# Fitting a minibinder to the helical surface of ribonuclease VapC

How does a small protein hold on to a surface that is both oily and acidic? This site on ribonuclease VapC from Opitutae mixes leucine, methionine and phenylalanine with aspartate and glutamate. A binder has to cover the nonpolar groups without stranding the charged ones away from water.

Target sequence: MKFLVIDASTALGFLMQDEQAPHALKAMSAMEDGTPVLVPAHWWVEVANGLIMAERRKRATQADITEALHLVQALPVTTDDETGRRSGSDTAALARQYGLTIYDAAYLELAMRRGATLATDDRTLRQAATAAGVPLLSTT

Starting binder, 70 residues: MERPFDPEEDEEELRAILRFMRRSTERFLEAVRENRGDPEAIERALRLFAFNMYFARVLLIGYARRRAAQ

Folding the sequences together gives this model.
């Protein structure tokens, strides 16, 4: 595996201490092994939003979420610097082709452009990845 | 590309990782104390503690790699 793209839900798995979350252990193993883990620029906002929503829904305490918000900054991920520029071109085309939101299509576009494996359990994004020939990180 | 090394930001990240490890240890000890006589609950607490220590290790490796890239 040359590169790995993770979505926000994958990061939330280890940030929220969910040892049963899909992909969490495999994403951590990739990070440990030095595999570059890539994220689109909006991933940071999506992760933060996921943490805040978990607090509001009382899935975690305010103290847990404050700590997780701090720890996300320490994640060994590389932010894609082309996310914004590609949003109106390749990403929009993929969104139209596969019925994705622009936010989800950006993960697919990044994985295609970088030749990456994609970690997501979003059904529509997984179907799009398979149709586009993007390898998916297995859950087994 | 990963964030470049910044001594003040990276020291704060290291401290955050160490605080997380401390809190995870404290939670495990509390879970053992609160669940006397329930070996399944203690086993679940141990698995969570081990998961959290693995996550902390991954973060520490990232820190060390950023420092070495300087």

Every structure here was modelled, and every verdict on binding is a prediction rather than a measurement.

In the starting model, the binder's second helix laid F51, Y54, F55, V58 and L59 across the target's nonpolar patch. Its first helix offered R23 and R27 to target D64, with R23 also reaching target E67. At each step, a script made substitutions in the running best, and these were carried forward only if predicted binding improved.

## Step 1: Y54F and F55L

Scoring placed Y54F with F55L far below the running best in predicted binding. Binder Y54 had hydrogen-bonded to target E32 and the backbone of S29, while F55 covered target F14, L15, M28 and L75. The variant lacked a hydroxyl and an aromatic ring, and it had no reliable pose to show which mattered.

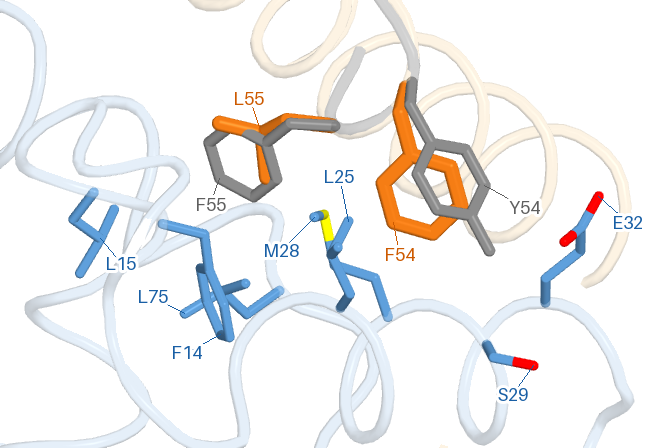
Y54F and F55L overlaid on the earlier pose near target F14, M28 and E32, with old side chains gray, new ones orange and target residues blue. Dashes in these pictures mark polar contacts in a single prediction; the text follows the consensus of the predictions, so the two can differ.

## Step 2: I17V and Y54F

The variant with I17V and Y54F brought essentially no change in predicted affinity. Binder F54 gave up the tyrosine's hydrogen bonds but still lay against target L25 and M28, and V17 only grazed target L71. The hydroxyl looked dispensable, which cast suspicion on F55L in the previous step.

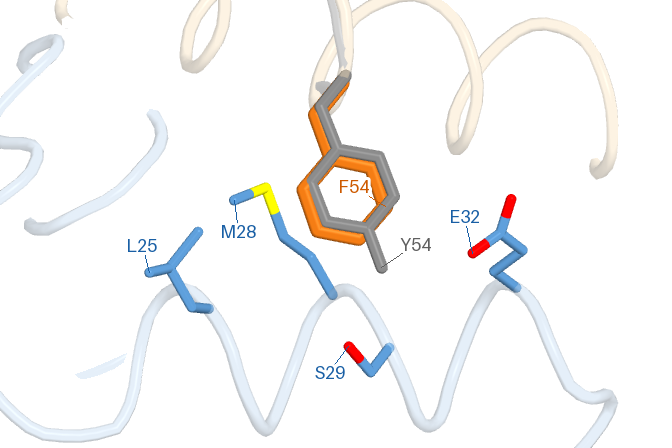
Y54F beside target L25, M28, S29 and E32.

## Step 3: R36P and F55L

The R36P and F55L variant showed sharply reduced binding in the prediction. The pose shifted, and binder L55 met target L71 and A74 instead of the phenylalanine's old partners. Loop position 36 made no lasting contact either way, though proline could have altered the backbone.

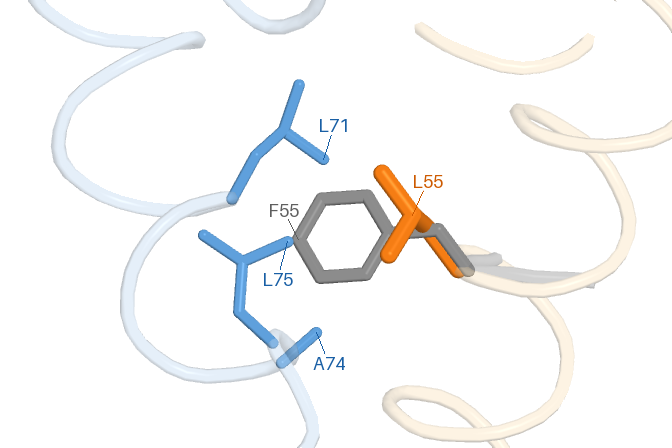
F55L near target L71, A74 and L75, with the old binder overlaid on the new pose.

## Step 4: L48E and F51L

L48E with F51L ranked below the running best in predicted affinity. Binder F51 had spread across the target from F14 to M28, whereas L51 reached only Q17. Binder E48 also lost the leucine's contact with target Q17. The smaller footprint probably hurt, as might an added acid near target D18 and E19.

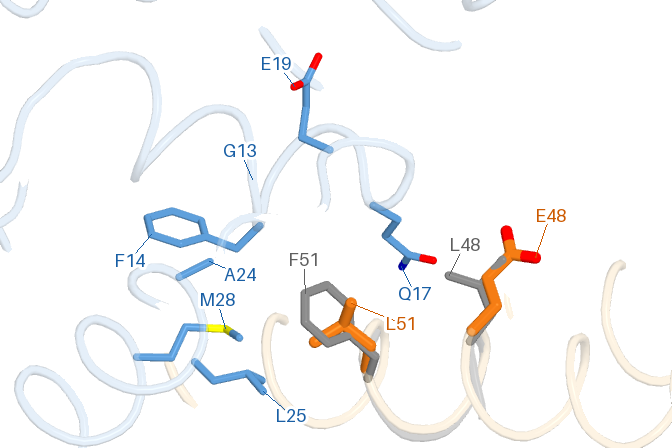
F51L and L48E near target F14, Q17, E19, L25 and M28.

## Step 5: E13D, F55Y, R57E and L59M

The E13D, F55Y, R57E and L59M variant suffered a large loss in predicted affinity, with no dependable pose. R57E turned the salt-bridge partner of target E32 into a like charge, and F55Y brought a hydroxyl to a nonpolar patch. Either could have been costly, and the other substitutions could not be cleared.

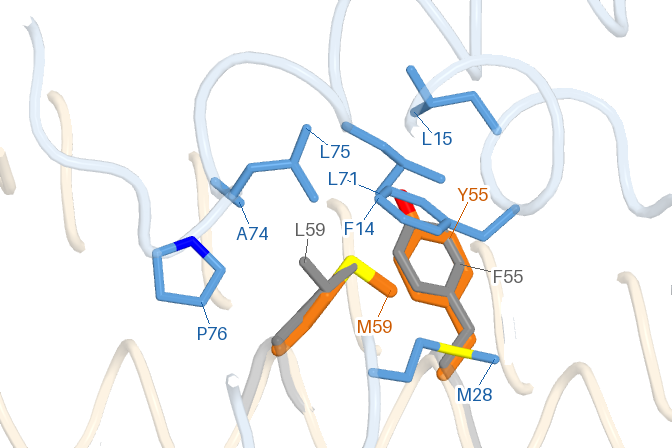
F55Y and L59M overlaid on the earlier pose near target F14, M28, L71 and L75.

## Step 6: E13S and Y54F

E13S with Y54F showed improved predicted binding and became the running best. Binder F54 kept target L25 and M28, while S13 only brushed target Q73 and A74. Binder R3 and R66 gained hydrogen bonds to the target backbone at Q73 and A74, respectively. Since Y54F had been neutral alongside I17V, removing the glutamate may have helped, though E13S was never tested alone.

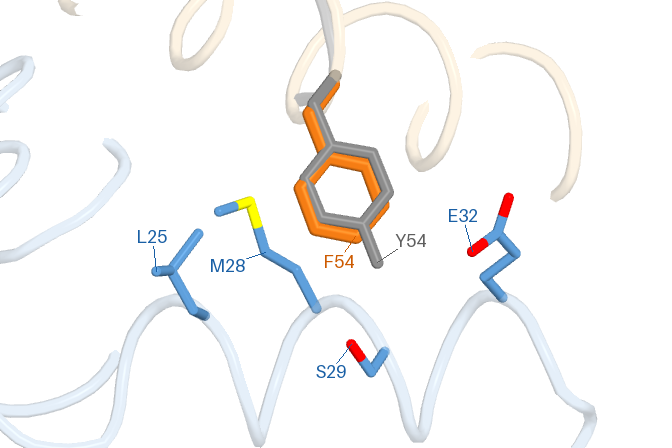
Y54F with target L25, M28, S29 and E32.

## Step 7: E2F, R3L, S13H and L48H

Modelling put E2F, R3L, S13H and L48H below the running best for binding. Binder H48 gained hydrogen bonds to target E19, H13 settled against target Q73 and A74, and F2 moved from target P76 and T78 to D81. However, binder L3 lost the arginine's hydrogen bond to target Q73, and N52 lost its own to target Q17. The new contacts apparently did not repay the old.

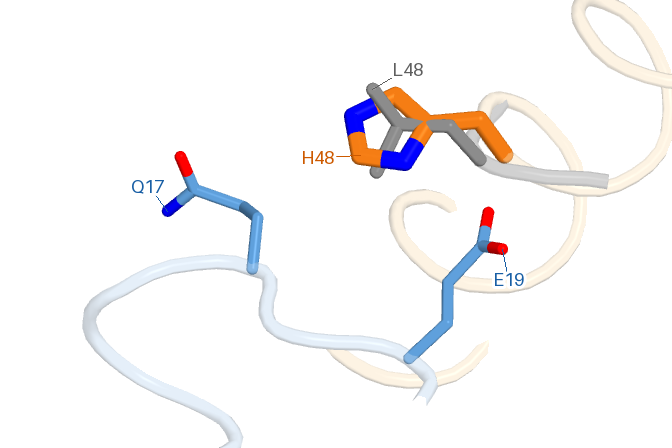
L48H beside target Q17 and E19.

## Step 8: F51Q and R66Y

For F51Q with R66Y, the prediction was a large drop in affinity. Binder Q51 retained only target L25 from the ring's broad footprint, and Y66 lost the hydrogen bond to the backbone of target A74. As in step 4, position 51 seemed to need a wide nonpolar face.

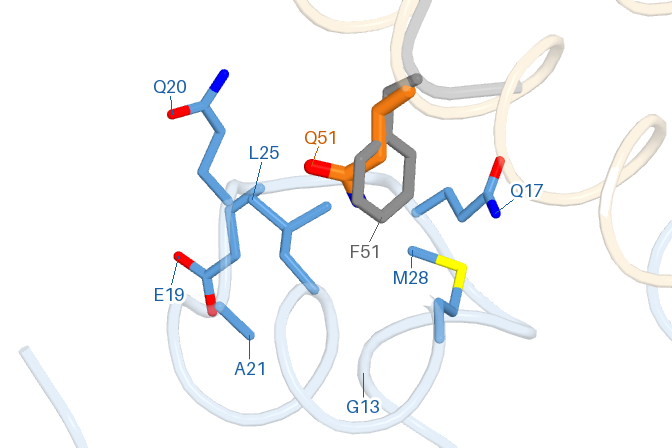
F51Q near target Q17, E19, L25 and M28.

## Step 9: F20V, R23K, V58W and R65Y

The F20V, R23K, V58W and R65Y variant was predicted to bind much more weakly. Binder V20 lost target E67, K23 bridged to E67 but no longer to D64, and Y65 dropped the hydrogen bond to the backbone of target M31. Binder W58 traded target M28 for L75, perhaps because it was too bulky for the valine's place.

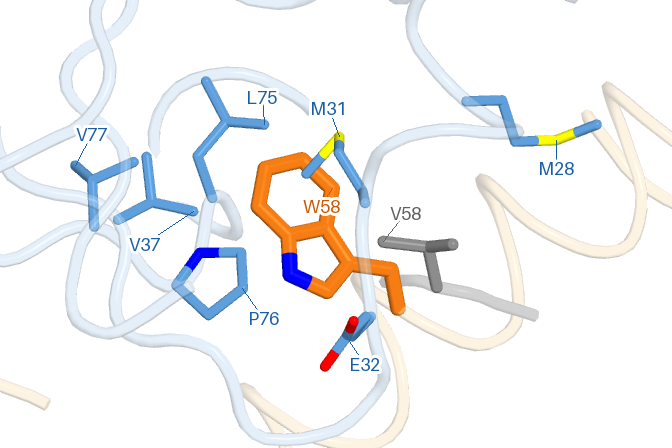
V58W among target M28, M31, L75 and P76.

## Step 10: R44I, F54H, L59N and R66M

R44I, F54H, L59N and R66M together fell far below the running best in predicted binding, and no trustworthy pose emerged. Binder F54 had covered target L25 and M28, and L59 had covered target L71, A74 and L75. Polar replacements plausibly suited neither spot, since burying them sacrifices hydrogen bonds with water.

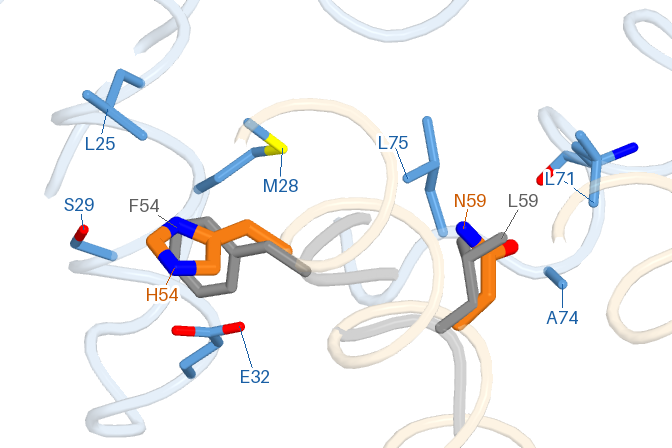
F54H and L59N near target L25, M28, L71 and L75.

## Step 11: E2Q, R19I, F20Y and L59Q

The variant with E2Q, R19I, F20Y and L59Q took a heavy loss in predicted affinity. Its placement was too uncertain to read new contacts. L59Q again brought an amide to the patch around target L71 and L75, a likely liability, while F20Y added a hydroxyl to the ring that had rested on target Q17, E67 and L71.

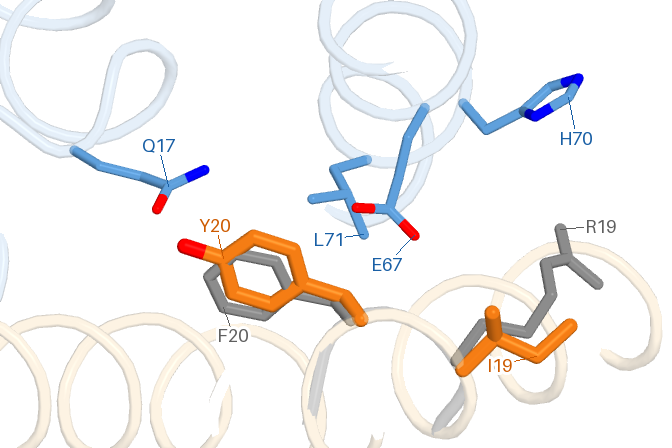
F20Y and R19I overlaid on the earlier pose near target Q17, E67, H70 and L71.

## Step 12: R27K and N52Q

The R27K and N52Q variant showed about the same predicted binding, so the running best stayed. Binder Q52 preserved the hydrogen bond to target Q17 despite its extra length. Binder K27 only skimmed target D64, suggesting that the arginine's salt bridge there was not essential.

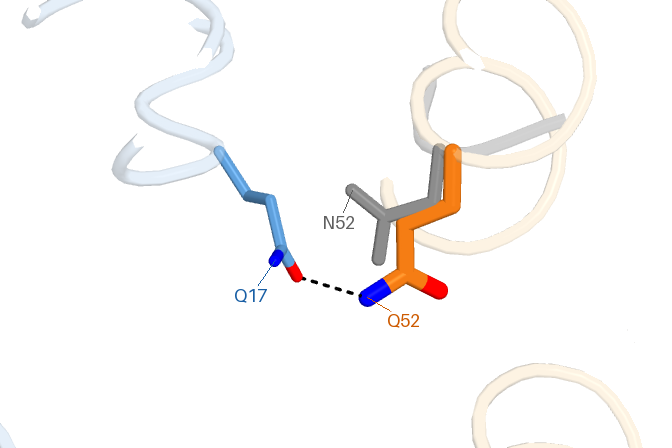
N52Q beside target Q17.

## Step 13: E2I, E12P, V58S and R65M

The prediction placed E2I, E12P, V58S and R65M far below the running best, with no credible pose. Binder V58 had nestled against target M28, M31 and P76, a poor setting for serine. Methionine could not replace R65's hydrogen bond, and proline may have disrupted the binder's first helix.

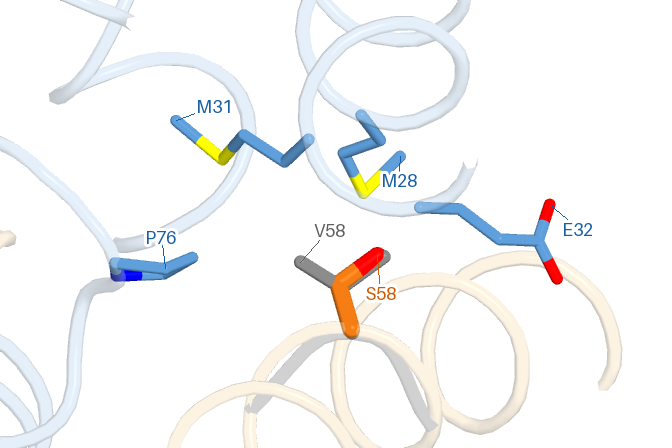
V58S overlaid on the earlier pose near target M28, M31, E32 and P76.

## Step 14: S24R and G62A

S24R with G62A delivered a gain in predicted affinity and became the running best. Binder S24 had made no steady contact, but R24 formed salt bridges with target D64 and E67 and a hydrogen bond to Q17. Binder A62 rested on target P76, which glycine had only grazed, and alanine also favors a helix. Either or both could explain the gain.

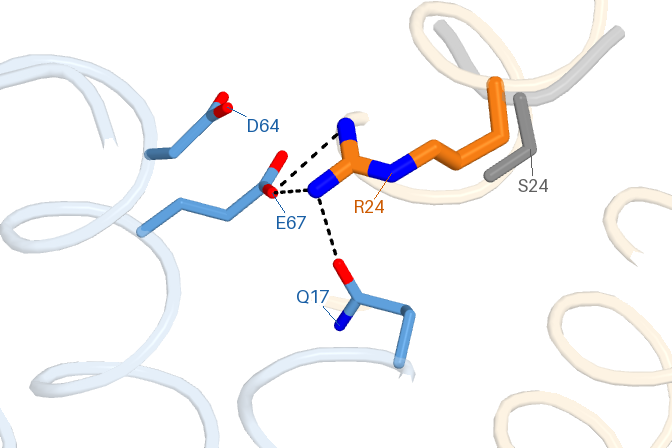
S24R with target Q17, D64 and E67.

## Step 15: L59E and A62S

The L59E and A62S variant showed greatly reduced predicted binding and no reliable pose. It put a charge where binder L59 had met target L71, A74 and L75, and a hydroxyl where A62 had met target P76. The cost of burying a carboxylate was the likelier problem.

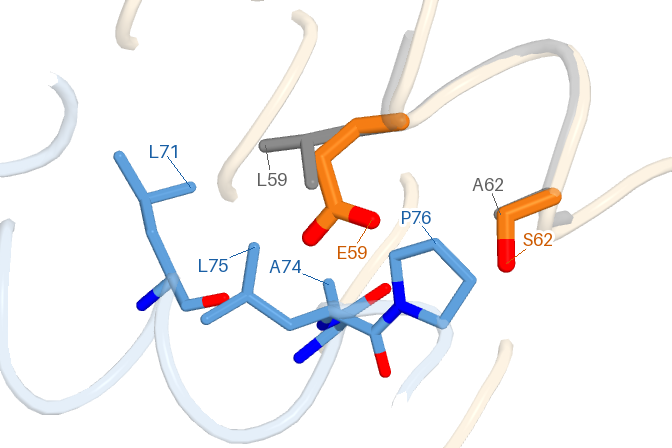
L59E and A62S overlaid on the earlier pose near target L71, A74, L75 and P76.

## Step 16: E2R, R19K, L48F and F55M

E2R, R19K, L48F and F55M came in below the running best for predicted binding. Binder M55 kept target F14, L15 and M28 but lost L75, and F48 met target D18. Binder R2 loosened its contact with target T78, R3 lost its hydrogen bond to target Q73, and K19 stayed peripheral. No single cause stood out.

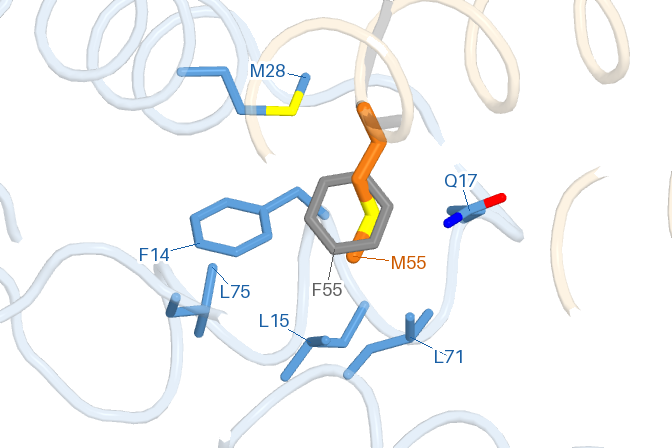
F55M among target F14, L15, M28 and L75.

## Step 17: E2N and F20V

The variant with E2N and F20V registered a loss in predicted affinity. Binder N2 still touched target T78, and V20 kept target E67 and L71 but lost Q17. Binder R3 and R24 lost hydrogen bonds to target Q73 and Q17, respectively, although N52 gained one to Q17. The smaller residue at position 20 may have supported its neighbors less well.

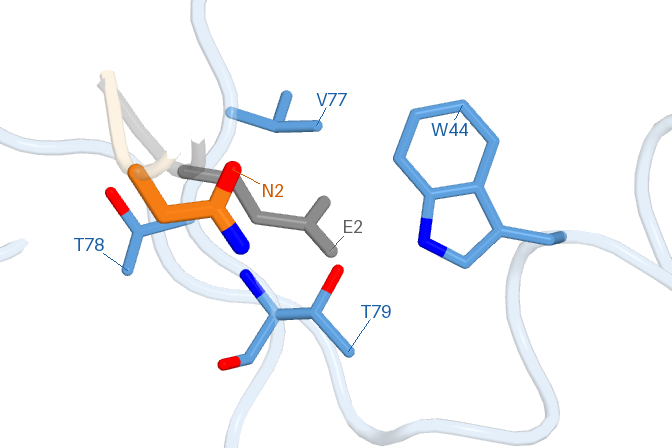
E2N near target W44, V77, T78 and T79.

## Step 18: E2D, I17V, L46R and F55L

The E2D, I17V, L46R and F55L variant showed improved predicted binding and became the running best. Binder D2 lay against target P76 rather than T78, V17 stayed marginal, and R46 made no lasting contact. Binder L55 held target F14 and M28 but gave up L15 and L75. These contacts did not explain the gain. Given steps 1 and 3, leucine's fit at position 55 apparently depended on the surrounding sequence.

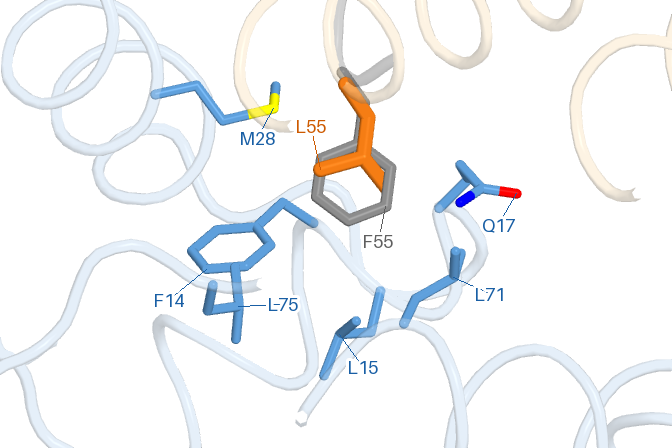
F55L near target F14, L15, M28 and L75.

## Step 19: E9D, F20H, L59K and R65H

Scoring left E9D, F20H, L59K and R65H far below the running best in predicted binding, without a dependable pose. L59K brought a positive charge to the nonpolar patch at target L71, A74 and L75, probably as unwelcome as a negative one. Histidines also replaced binder F20, which had covered target E67 and L71, and R65, which had hydrogen-bonded to the backbone of target M31 and E32.

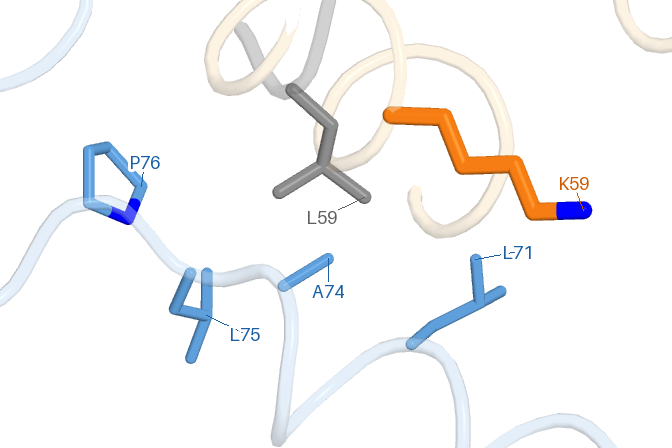
L59K near target L71, A74, L75 and P76.

## The overall best design

The best design came from step 18 and carried E2D, E13S, I17V, S24R, L46R, Y54F, F55L and G62A. It was predicted to bind far better than the start, with a confidently modelled interface.

Final sequence: MDRPFDPEEDEESLRAVLRFMRRRTERFLEAVRENRGDPEAIERARRLFAFNMFLARVLLIAYARRRAAQ

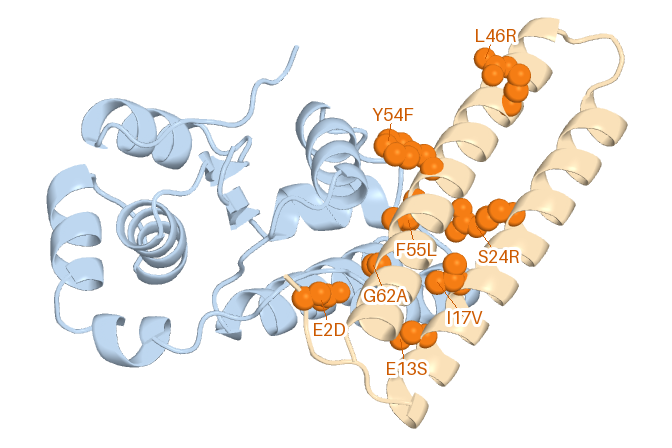
The final complex, with the target pale blue, the binder pale orange and side chains that differ from the start as orange spheres.

## What this target wants from a binder

The predictions favored a nonpolar face on the binder's second helix: broad rings at 51 and 54 over target L25 and M28, a compact valine at 58 against target M28 and M31, leucine at 59 on target L71, A74 and L75, and alanine at 62 on target P76. Position 55, facing target F14 and M28, took phenylalanine or, in one background, leucine. On the first helix, F20 covered target L71.

Around that core, they favored binder arginines: R23 and R24 for target D64 and E67, R57 for target E32, and R3 and R65 for the target backbone. An amide at binder position 52 suited target Q17.

Substitutions were always tested in groups, so the warnings are inferences. The predictions argued against polar or charged residues at binder positions 58 and 59, smaller side chains at 20 and 51, great bulk at 58, and acids facing the target's own acids.